Designing a Minibinder Against a Bacterial MoaD/ThiS Family Protein

The target is a bacterial protein of the MoaD/ThiS family, possibly a single domain of it.

Target sequence: MAKEVLVKYFNIIRGITSKSEERIRLNDEAVLSDLLFHLIDIYGQSFEKYIFNDKRELNSYIHLARKGQLNTVSLKQKINNDDEYYLFVAISGG

Starting design, an 87-residue minibinder: LNKYVTSKESKESAERIKNYISKKVKDYEENGEESGMSDDEAQLAKELVIELNKEKKSARIITKLMKLYSKYDPEAEKYLKDFLKSQ

Predicted structure:
Amino acid sequence: MAKEVLVKYFNIIRGITSKSEERIRLNDEAVLSDLLFHLIDIYGQSFEKYIFNDKRELNSYIHLARKGQLNTVSLKQKINNDDEYYLFVAISGG
Amino acid sequence: LNKYVTSKESKESAERIKNYISKKVKDYEENGEESGMSDDEAQLAKELVIELNKEKKSARIITKLMKLYSKYDPEAEKYLKDFLKSQ
């Protein structure tokens, strides 16, 4: 069963996507990294360059958070239907 | 200013900040604009919670973010002052 999540974009990420938020459909076995790869497919290399470093790890100045989750997300964690994610560049600089 | 939160007193102050800010984040997540928090305020609060959940917490980053956050929520000033005293 497919899952649908909401992604909210802030600061420069909003400029890259030209959207403040977006609903993304993923298959029911998707993990959080699958969400990011889906966004890279949509927005291309300019998005990928901000999100991932050369080792395919999140750049240290990128924050990805899930609504209701206080601890740091894992890119291997499972996506749940109706999840909401926040994607932004750190105001503190890292 | 110490670079990291290391003393018992500073850890306790950081925990009080975390508890306060986490409640604000939860309110924003549940109520959106009805919480009275702007997206800018919420982003600051979310970034604070991220730093406060790290094993190695930067006192500099916490102070910077609390100063910015206090512009939106004056009640946060007492938590900031308490934290600065603990350093």

Every structure and outcome here comes from a computed picture of the interface, and none has been measured in an experiment.

The binder lays its second helix across the target's strand residues His63, Tyr86 and Phe88 and the neighboring loops. Along this helix, Asp39 forms a salt bridge with target Arg14, Gln43 lies against target Phe10, Phe88 and Ile91, and Glu47 hydrogen-bonds to target Ile91 and Ser92. The first helix reaches target Lys67 and Tyr86 through Glu29, while the third rests against target Ser92. All swaps are in the binder, and each candidate is made from, and compared with, the best design so far.

1. E47K/K64R gives a predicted loss. Binder Glu47 accepted hydrogen bonds from the backbone of target Ile91 and Ser92, whereas binder Lys64, in the third helix, only grazed those residues. Lysine cannot serve as such an acceptor, which may matter, but the candidate has no reliable placement and the two swaps cannot be separated. The starting design stays.

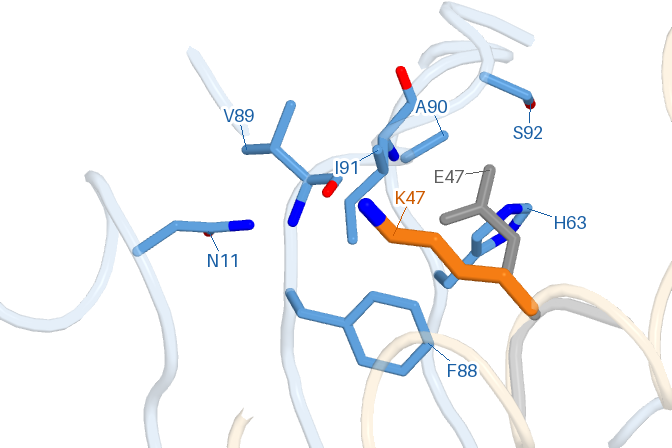
E47K is overlaid on the earlier pose near target His63, Ile91 and Ser92, with the old side chain gray, the new one orange and target residues blue. Here and below, any dashes link polar atoms that lie close in one sampled model; the text follows the consensus of the predictions, so the two can differ.

2. D39L/I61T is disfavored by the calculation. Binder Asp39 touched target Phe10 and paired with Arg14, and binder Ile61 leaned on target Ser92. Leucine removes the charge needed for the salt bridge, while threonine is smaller and more polar than isoleucine. Either could contribute, and the binding arrangement is too uncertain to say which. Both are dropped.

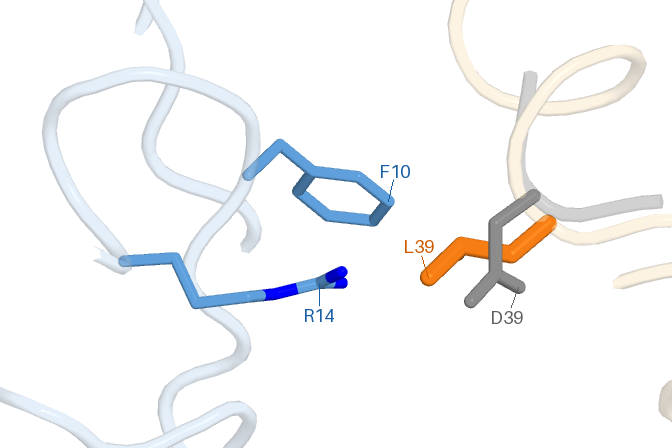
D39L is overlaid on the earlier pose beside target Phe10 and Arg14.

3. Y28W/L44I brings a large predicted gain. In the binder's first helix, Tyr28 only brushed target Lys8 and Tyr86, but Trp28 settles against target Phe10 and Tyr86. Binder Ile44 keeps the contact that leucine made with target Ile91. Nearby, binder Lys46 gains backbone hydrogen bonds to target Arg66 and Gln69, although binder Ile50 leaves target His63. The broad indole ring plausibly suits this aromatic patch, but the gain belongs to the pair, and both swaps are carried forward.

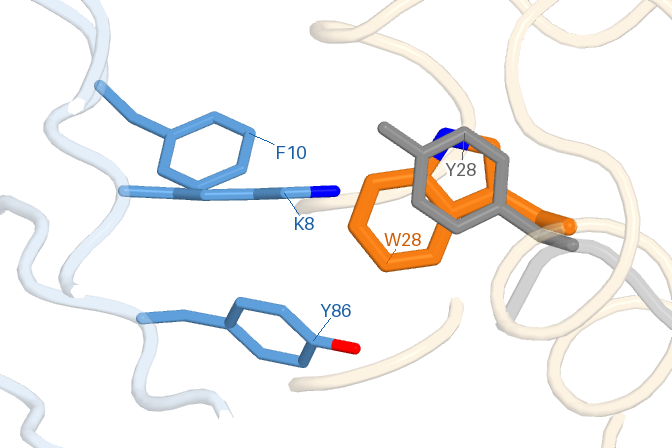
Y28W is shown with target Lys8, Phe10 and Tyr86.

4. With W28M, the predicted effect is strongly negative. The ring that lay against target Phe10 and Tyr86 gives way to a narrow, flexible chain, and the binder no longer finds a dependable position. Methionine is also hydrophobic, so the inference is that this site needs tryptophan's broad, rigid surface as well. Trp28 is retained.

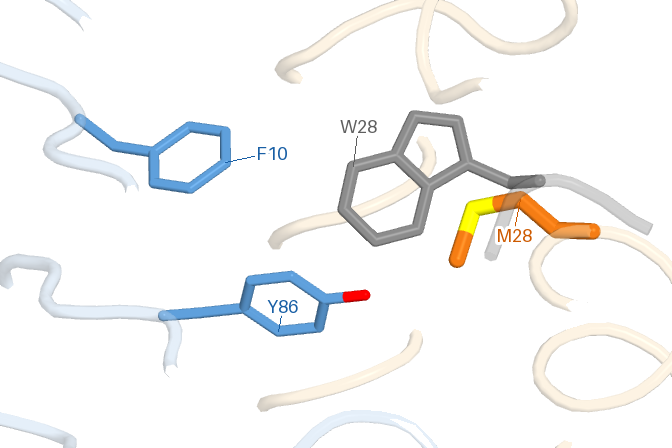
W28M is shown with target Phe10 and Tyr86.

5. K46M is strongly favored by the calculation. Binder Lys46 lay against target Ala65 and Tyr86 and hydrogen-bonded to the backbone of Arg66 and Gln69. Met46 gives up those bonds and nestles among target Phe10, Leu70, Tyr86 and Phe88. Binder Val25 now reaches target Leu70, and binder Ile50 returns to target His63, while binder Gln43 loses hydrogen bonds. An uncharged, adaptable chain probably suits this oily hollow well enough to outweigh the lost polar contacts. This candidate becomes the best design so far.

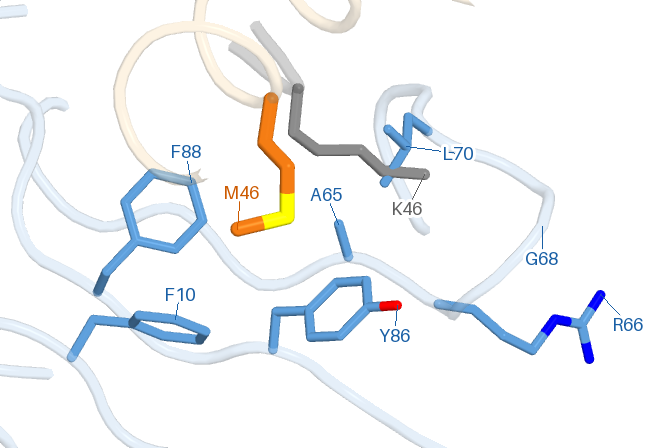
K46M is shown among target Phe10, Arg66, Leu70, Tyr86 and Phe88.

6. K54Y/K64R produces a large predicted loss. Lys54, in a binder loop, had only a glancing contact with target Thr72, while binder Lys64 by now hydrogen-bonds to the backbone of target Ser92. Both replacements are bulkier, but without a trustworthy model of the complex, the contacts cannot explain the result. Both lysines stay.

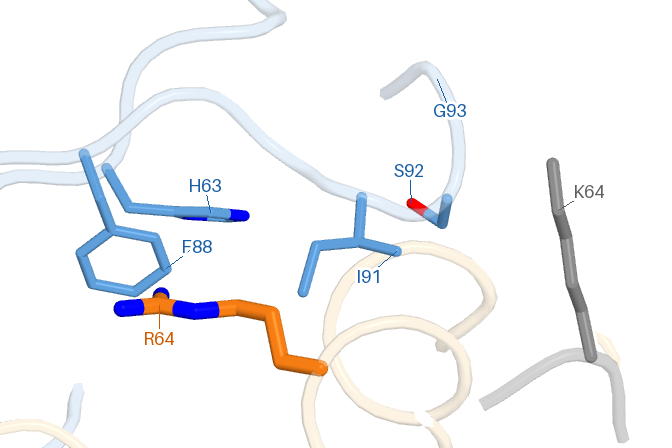
K64R is overlaid on the earlier pose near target Ile91, Ser92 and Gly93.

7. D39E/Q43L yields a predicted gain. Binder Glu39 preserves aspartate's contact with target Phe10 and its salt bridge to Arg14. Binder Leu43 retains glutamine's contacts with target Phe10, Asn11 and Ile91 and adds Phe88, while binder Ile50 extends to target Ala65 and Phe88. Replacing an amide with a hydrocarbon probably suits these largely nonpolar surroundings, although the longer acid may also help. The pair joins the best design so far.

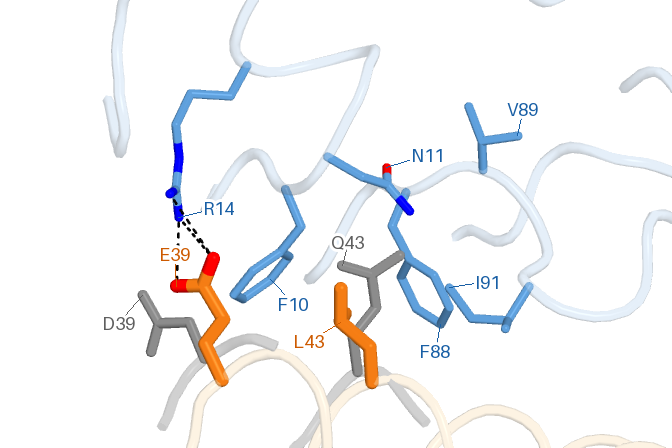
Q43L and D39E are shown with target Phe10, Asn11, Arg14, Phe88 and Ile91.

8. The calculation strongly disfavors E47D/K64R. Binder Asp47 still hydrogen-bonds to target His63 and Ser92, but it loses glutamate's bonds to the backbone of Ile91 and Ser92. Binder Arg64 also loses lysine's backbone bond to target Ser92, and binder Val25, Met46 and Val49 all leave target Leu70. Aspartate may be too short to reach the loop backbone while the helix stays seated, though it is not tested alone. Neither swap is kept.

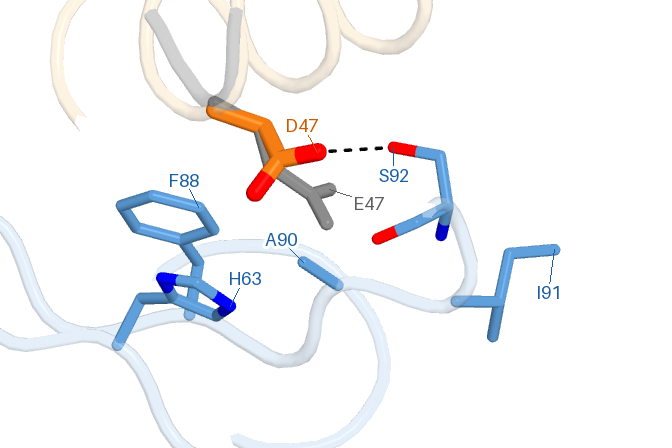
E47D is shown with target His63, Ala90, Ile91 and Ser92.

9. For L43F/I50H, the predicted loss is large. Of leucine's partners on the target, binder Phe43 keeps only Asn11, losing Phe10, Phe88 and Ile91. Binder His50 stays against target His63 and touches Thr72, but abandons Ala65, Leu70 and Phe88. Binder Glu47 also loses its hydrogen bond to target His63. Rigid rings seem to fit poorly where branched aliphatic chains sat, though their separate effects are unknown. The candidate is set aside.

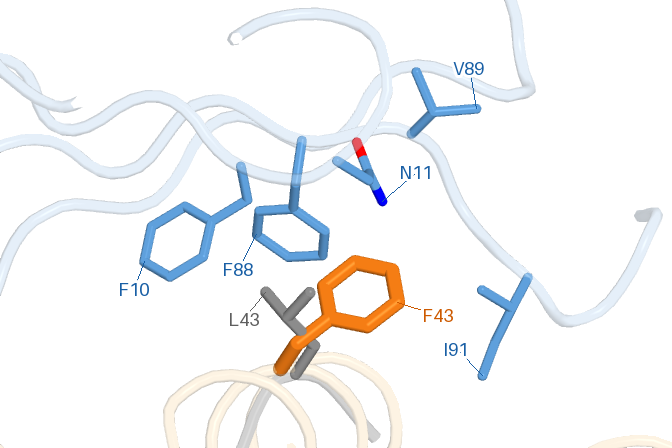
L43F is shown with target Phe10, Asn11, Phe88 and Ile91.

10. M46E/E47Q has a strongly negative predicted effect. One swap puts a charge where binder Met46 lay among the target's hydrophobic side chains, and the other neutralizes the acid bonded to target His63, Ile91 and Ser92. Burying a carboxylate and weakening a hydrogen-bond network could each be costly, but no convincing complex emerges to distinguish them. The best design so far is unchanged.

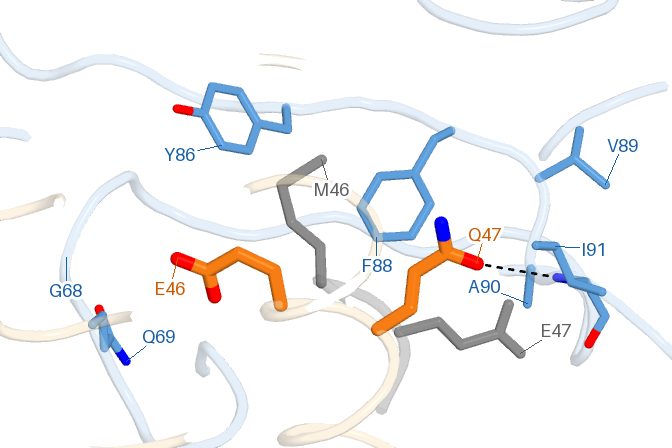
E47Q and M46E are shown near target Tyr86, Phe88, Ala90 and Ile91.

11. N53Q leads to a large predicted loss. Like asparagine, binder Gln53 hydrogen-bonds to the backbone of target Leu70 and touches Asn71. The binder as a whole shifts, however: its Leu43 leaves target Asn11, its Met46 leaves target Phe10, and its Glu47 loses the bond to target His63. The extra methylene apparently preserves the local bond at the price of displacing the helix. Asn53 stays.

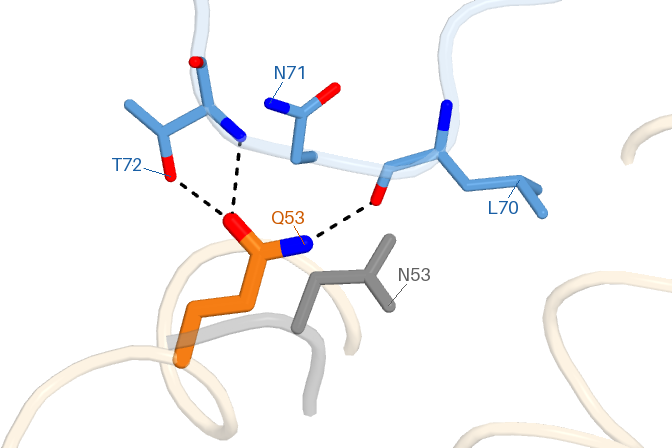
N53Q is shown with target Leu70, Asn71 and Thr72.

12. E47L is heavily disfavored by the calculation. Binder Leu47 touches target His63 and Phe88 but can make none of glutamate's hydrogen bonds to His63, Ile91 and Ser92. More distant contacts also lapse, including that of binder Val25 with target Leu70. This single swap suggests that nonpolar contact cannot replace the polar anchor here, and it is discarded.

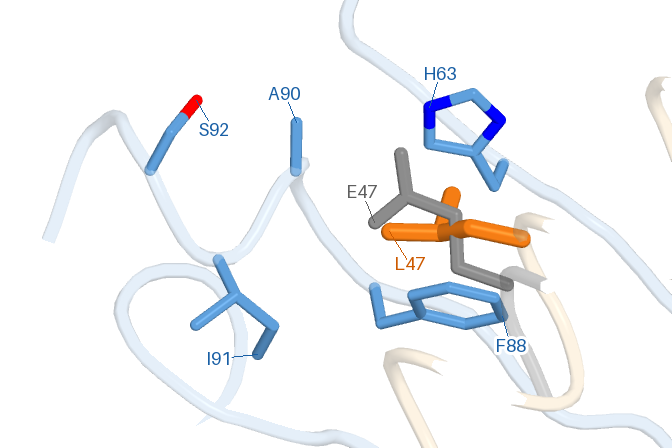
E47L is shown with target His63, Phe88, Ile91 and Ser92.

13. I50L leaves the prediction about the same. Binder Leu50 keeps isoleucine's contacts with target His63, Ala65 and Leu70 and trades Phe88 for Asn71, while binder Met46 slips off target Phe10. The site seems to accept either branching pattern in an aliphatic chain of this size. With no gain to carry forward, Ile50 remains.

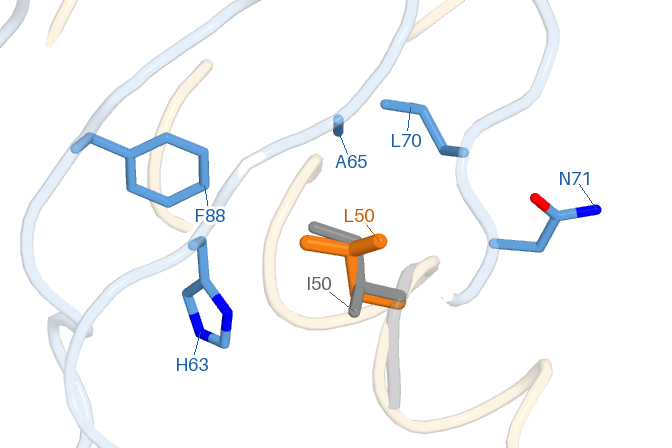
I50L is shown with target His63, Ala65, Leu70, Asn71 and Phe88.

14. E47Q alone gives a large predicted loss. Binder Gln47 still touches target His63 and Ala90 and bonds to the backbone of Ile91, but the hydrogen bonds to His63 and Ser92 disappear. Binder Met46 and Ile50 lose hydrophobic contacts too. Since glutamine has nearly the same shape as glutamate, the charged carboxylate, with both oxygens acting as acceptors, appears to be what this loop needs. Glu47 is kept.

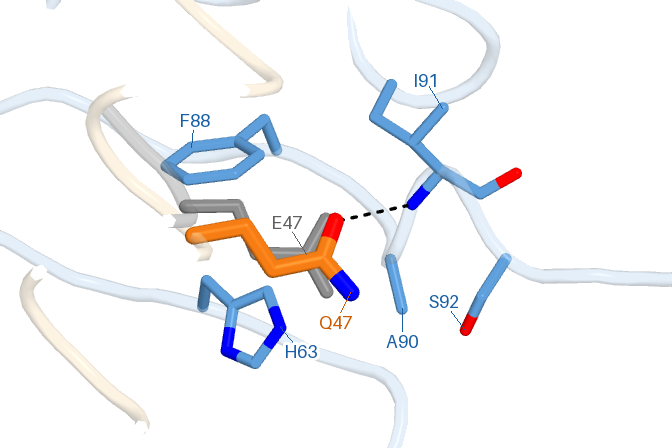
E47Q is shown with target His63, Ala90, Ile91 and Ser92.

15. The predicted effect of V49I/K64R is neutral. Binder Ile49 rests on target Leu70 as valine did, and binder Arg64 reproduces lysine's contact and backbone hydrogen bond with target Ser92. Binder Met46 loses target Phe10, and binder Ile50 loses target Ala65. Arginine is tolerated here, which suggests that its partner swaps mattered more in the earlier losses. Neither change is adopted.

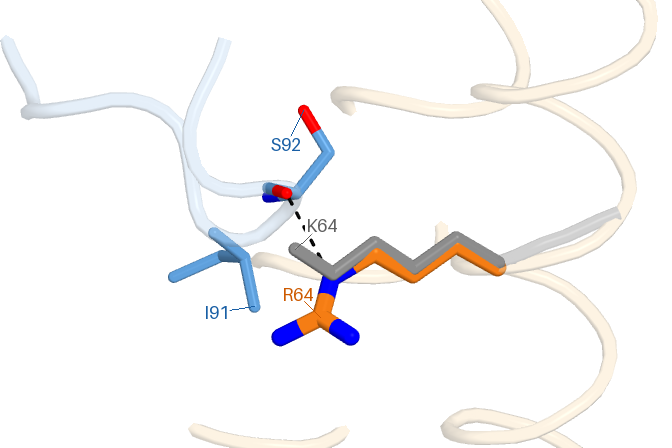
K64R is shown beside target Ile91 and Ser92.

16. I61P registers no clear predicted gain or loss. Binder Ile61 leaned on target Ser92, whereas Pro61 only skims it. Proline often disrupts helices, so its tolerance here may reflect a position near the start of the third helix, and the weakened contact seems to contribute little. The best design so far keeps isoleucine.

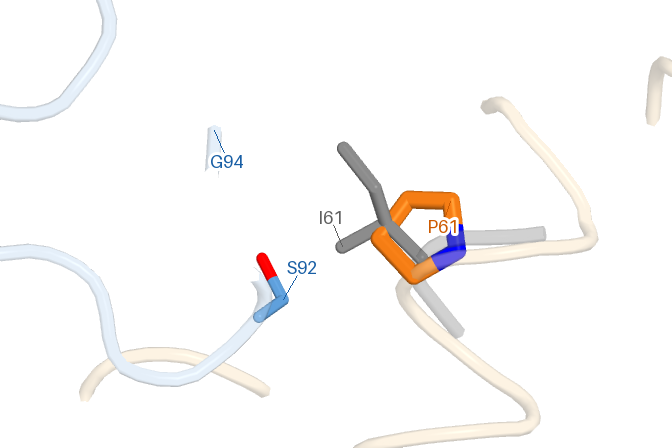
I61P is shown near target Ser92 and Gly94.

17. V49W/N53M comes out as a predicted loss. Binder Trp49 touches target Leu70, as valine did, and finds no new partner despite its bulk. Binder Met53 stays beside target Asn71 but cannot make asparagine's hydrogen bond to the Leu70 backbone. That missing bond is a plausible cause, although the large ring may share responsibility. Both swaps are left behind.

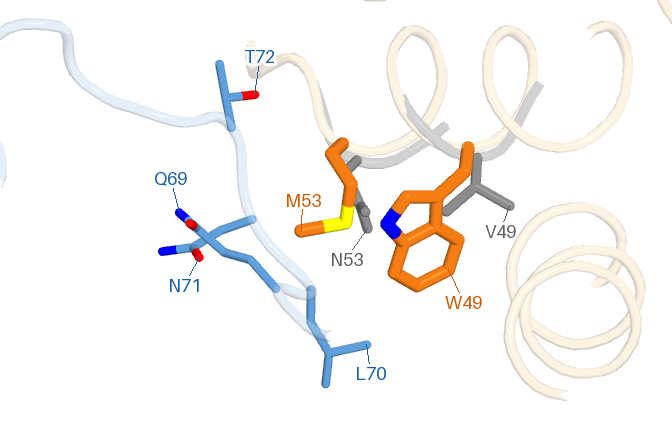
N53M and V49W are shown with target Gln69, Leu70, Asn71 and Thr72.

18. With E29V, the predicted effect is sharply negative. Binder Glu29 made hydrogen bonds with target Lys67, Gly68 and Tyr86 and lay against the Tyr86 ring. Val29 retains only a contact with target Lys67, and binder Ile50 loses target Ala65. A short nonpolar chain probably cannot fasten the first helix to this loop and strand. Glu29 stays.

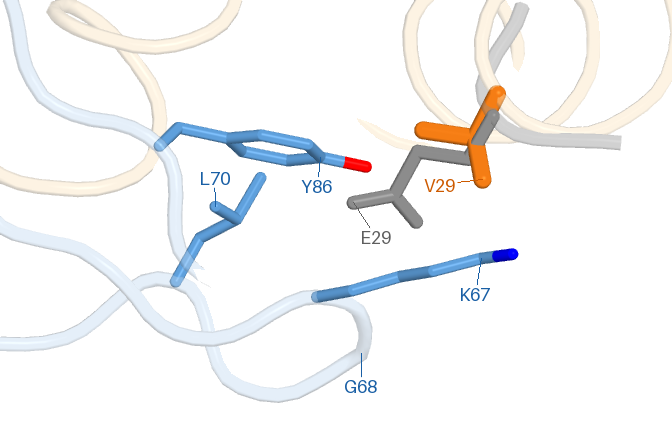
E29V is shown with target Lys67, Gly68, Leu70 and Tyr86.

19. I50Y/K64R is disfavored by the calculation. Binder Tyr50 keeps target His63 but lies toward Asn71 and Thr72, leaving Ala65, Leu70 and Phe88. Binder Arg64 touches target Ser92 without the backbone bond, and binder Met46 loses target Phe88. The tyrosine resembles the earlier histidine in missing the hydrophobic patch, making it the likelier cause, though it is not isolated. The pair is not kept.

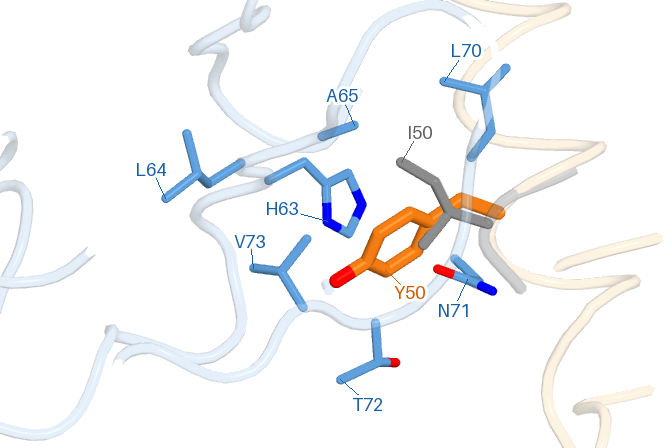
I50Y is shown with target His63, Ala65, Leu70, Asn71 and Thr72.

The best design overall is candidate 7, which carries Y28W/D39E/Q43L/L44I/K46M. It shows a large predicted gain over the starting design, and its interface is modelled with confidence.

Final sequence: LNKYVTSKESKESAERIKNYISKKVKDWEENGEESGMSEDEALIAMELVIELNKEKKSARIITKLMKLYSKYDPEAEKYLKDFLKSQ

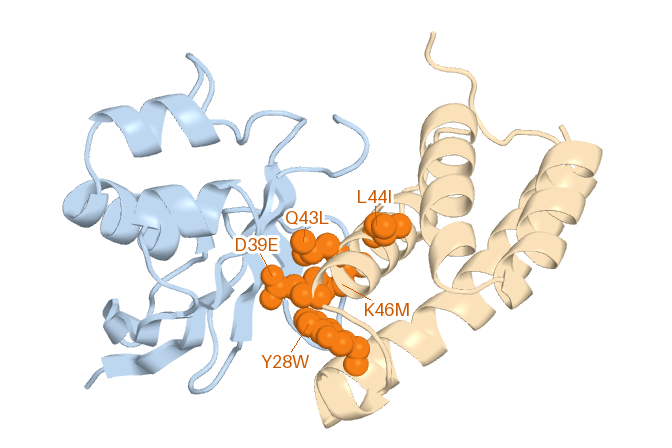
The final complex is shown with the target pale blue, the binder pale orange and the side chains that differ from the start as orange spheres.

Against this target, the predictions favor a hydrophobic center held in place by precisely sized polar side chains. The center covers target Phe10, Leu70, Tyr86, Phe88 and Ile91. On the binder, it calls for the broad ring of Trp28, the flexible, uncharged Met46, and branched aliphatic chains at 43 and 50, with leucine at 43 and either isoleucine or leucine at 50.

Around that center, the calculation favors binder Glu47 for target His63 and the Ile91–Ser92 backbone, binder Glu29 for target Gly68 and Tyr86, and binder Asn53 for the target Leu70 backbone. An acid at binder position 39 maintains the salt bridge to target Arg14. Binder positions 49, 61 and 64 appear to allow some variation.

The single swaps argue against removing the charge at binder position 47, lengthening the side chain at 53, or using methionine at 28 or valine at 29. Paired swaps add more tentative warnings against shortening the acid at 47, placing rings at 43 or 50, and putting an acid at 46.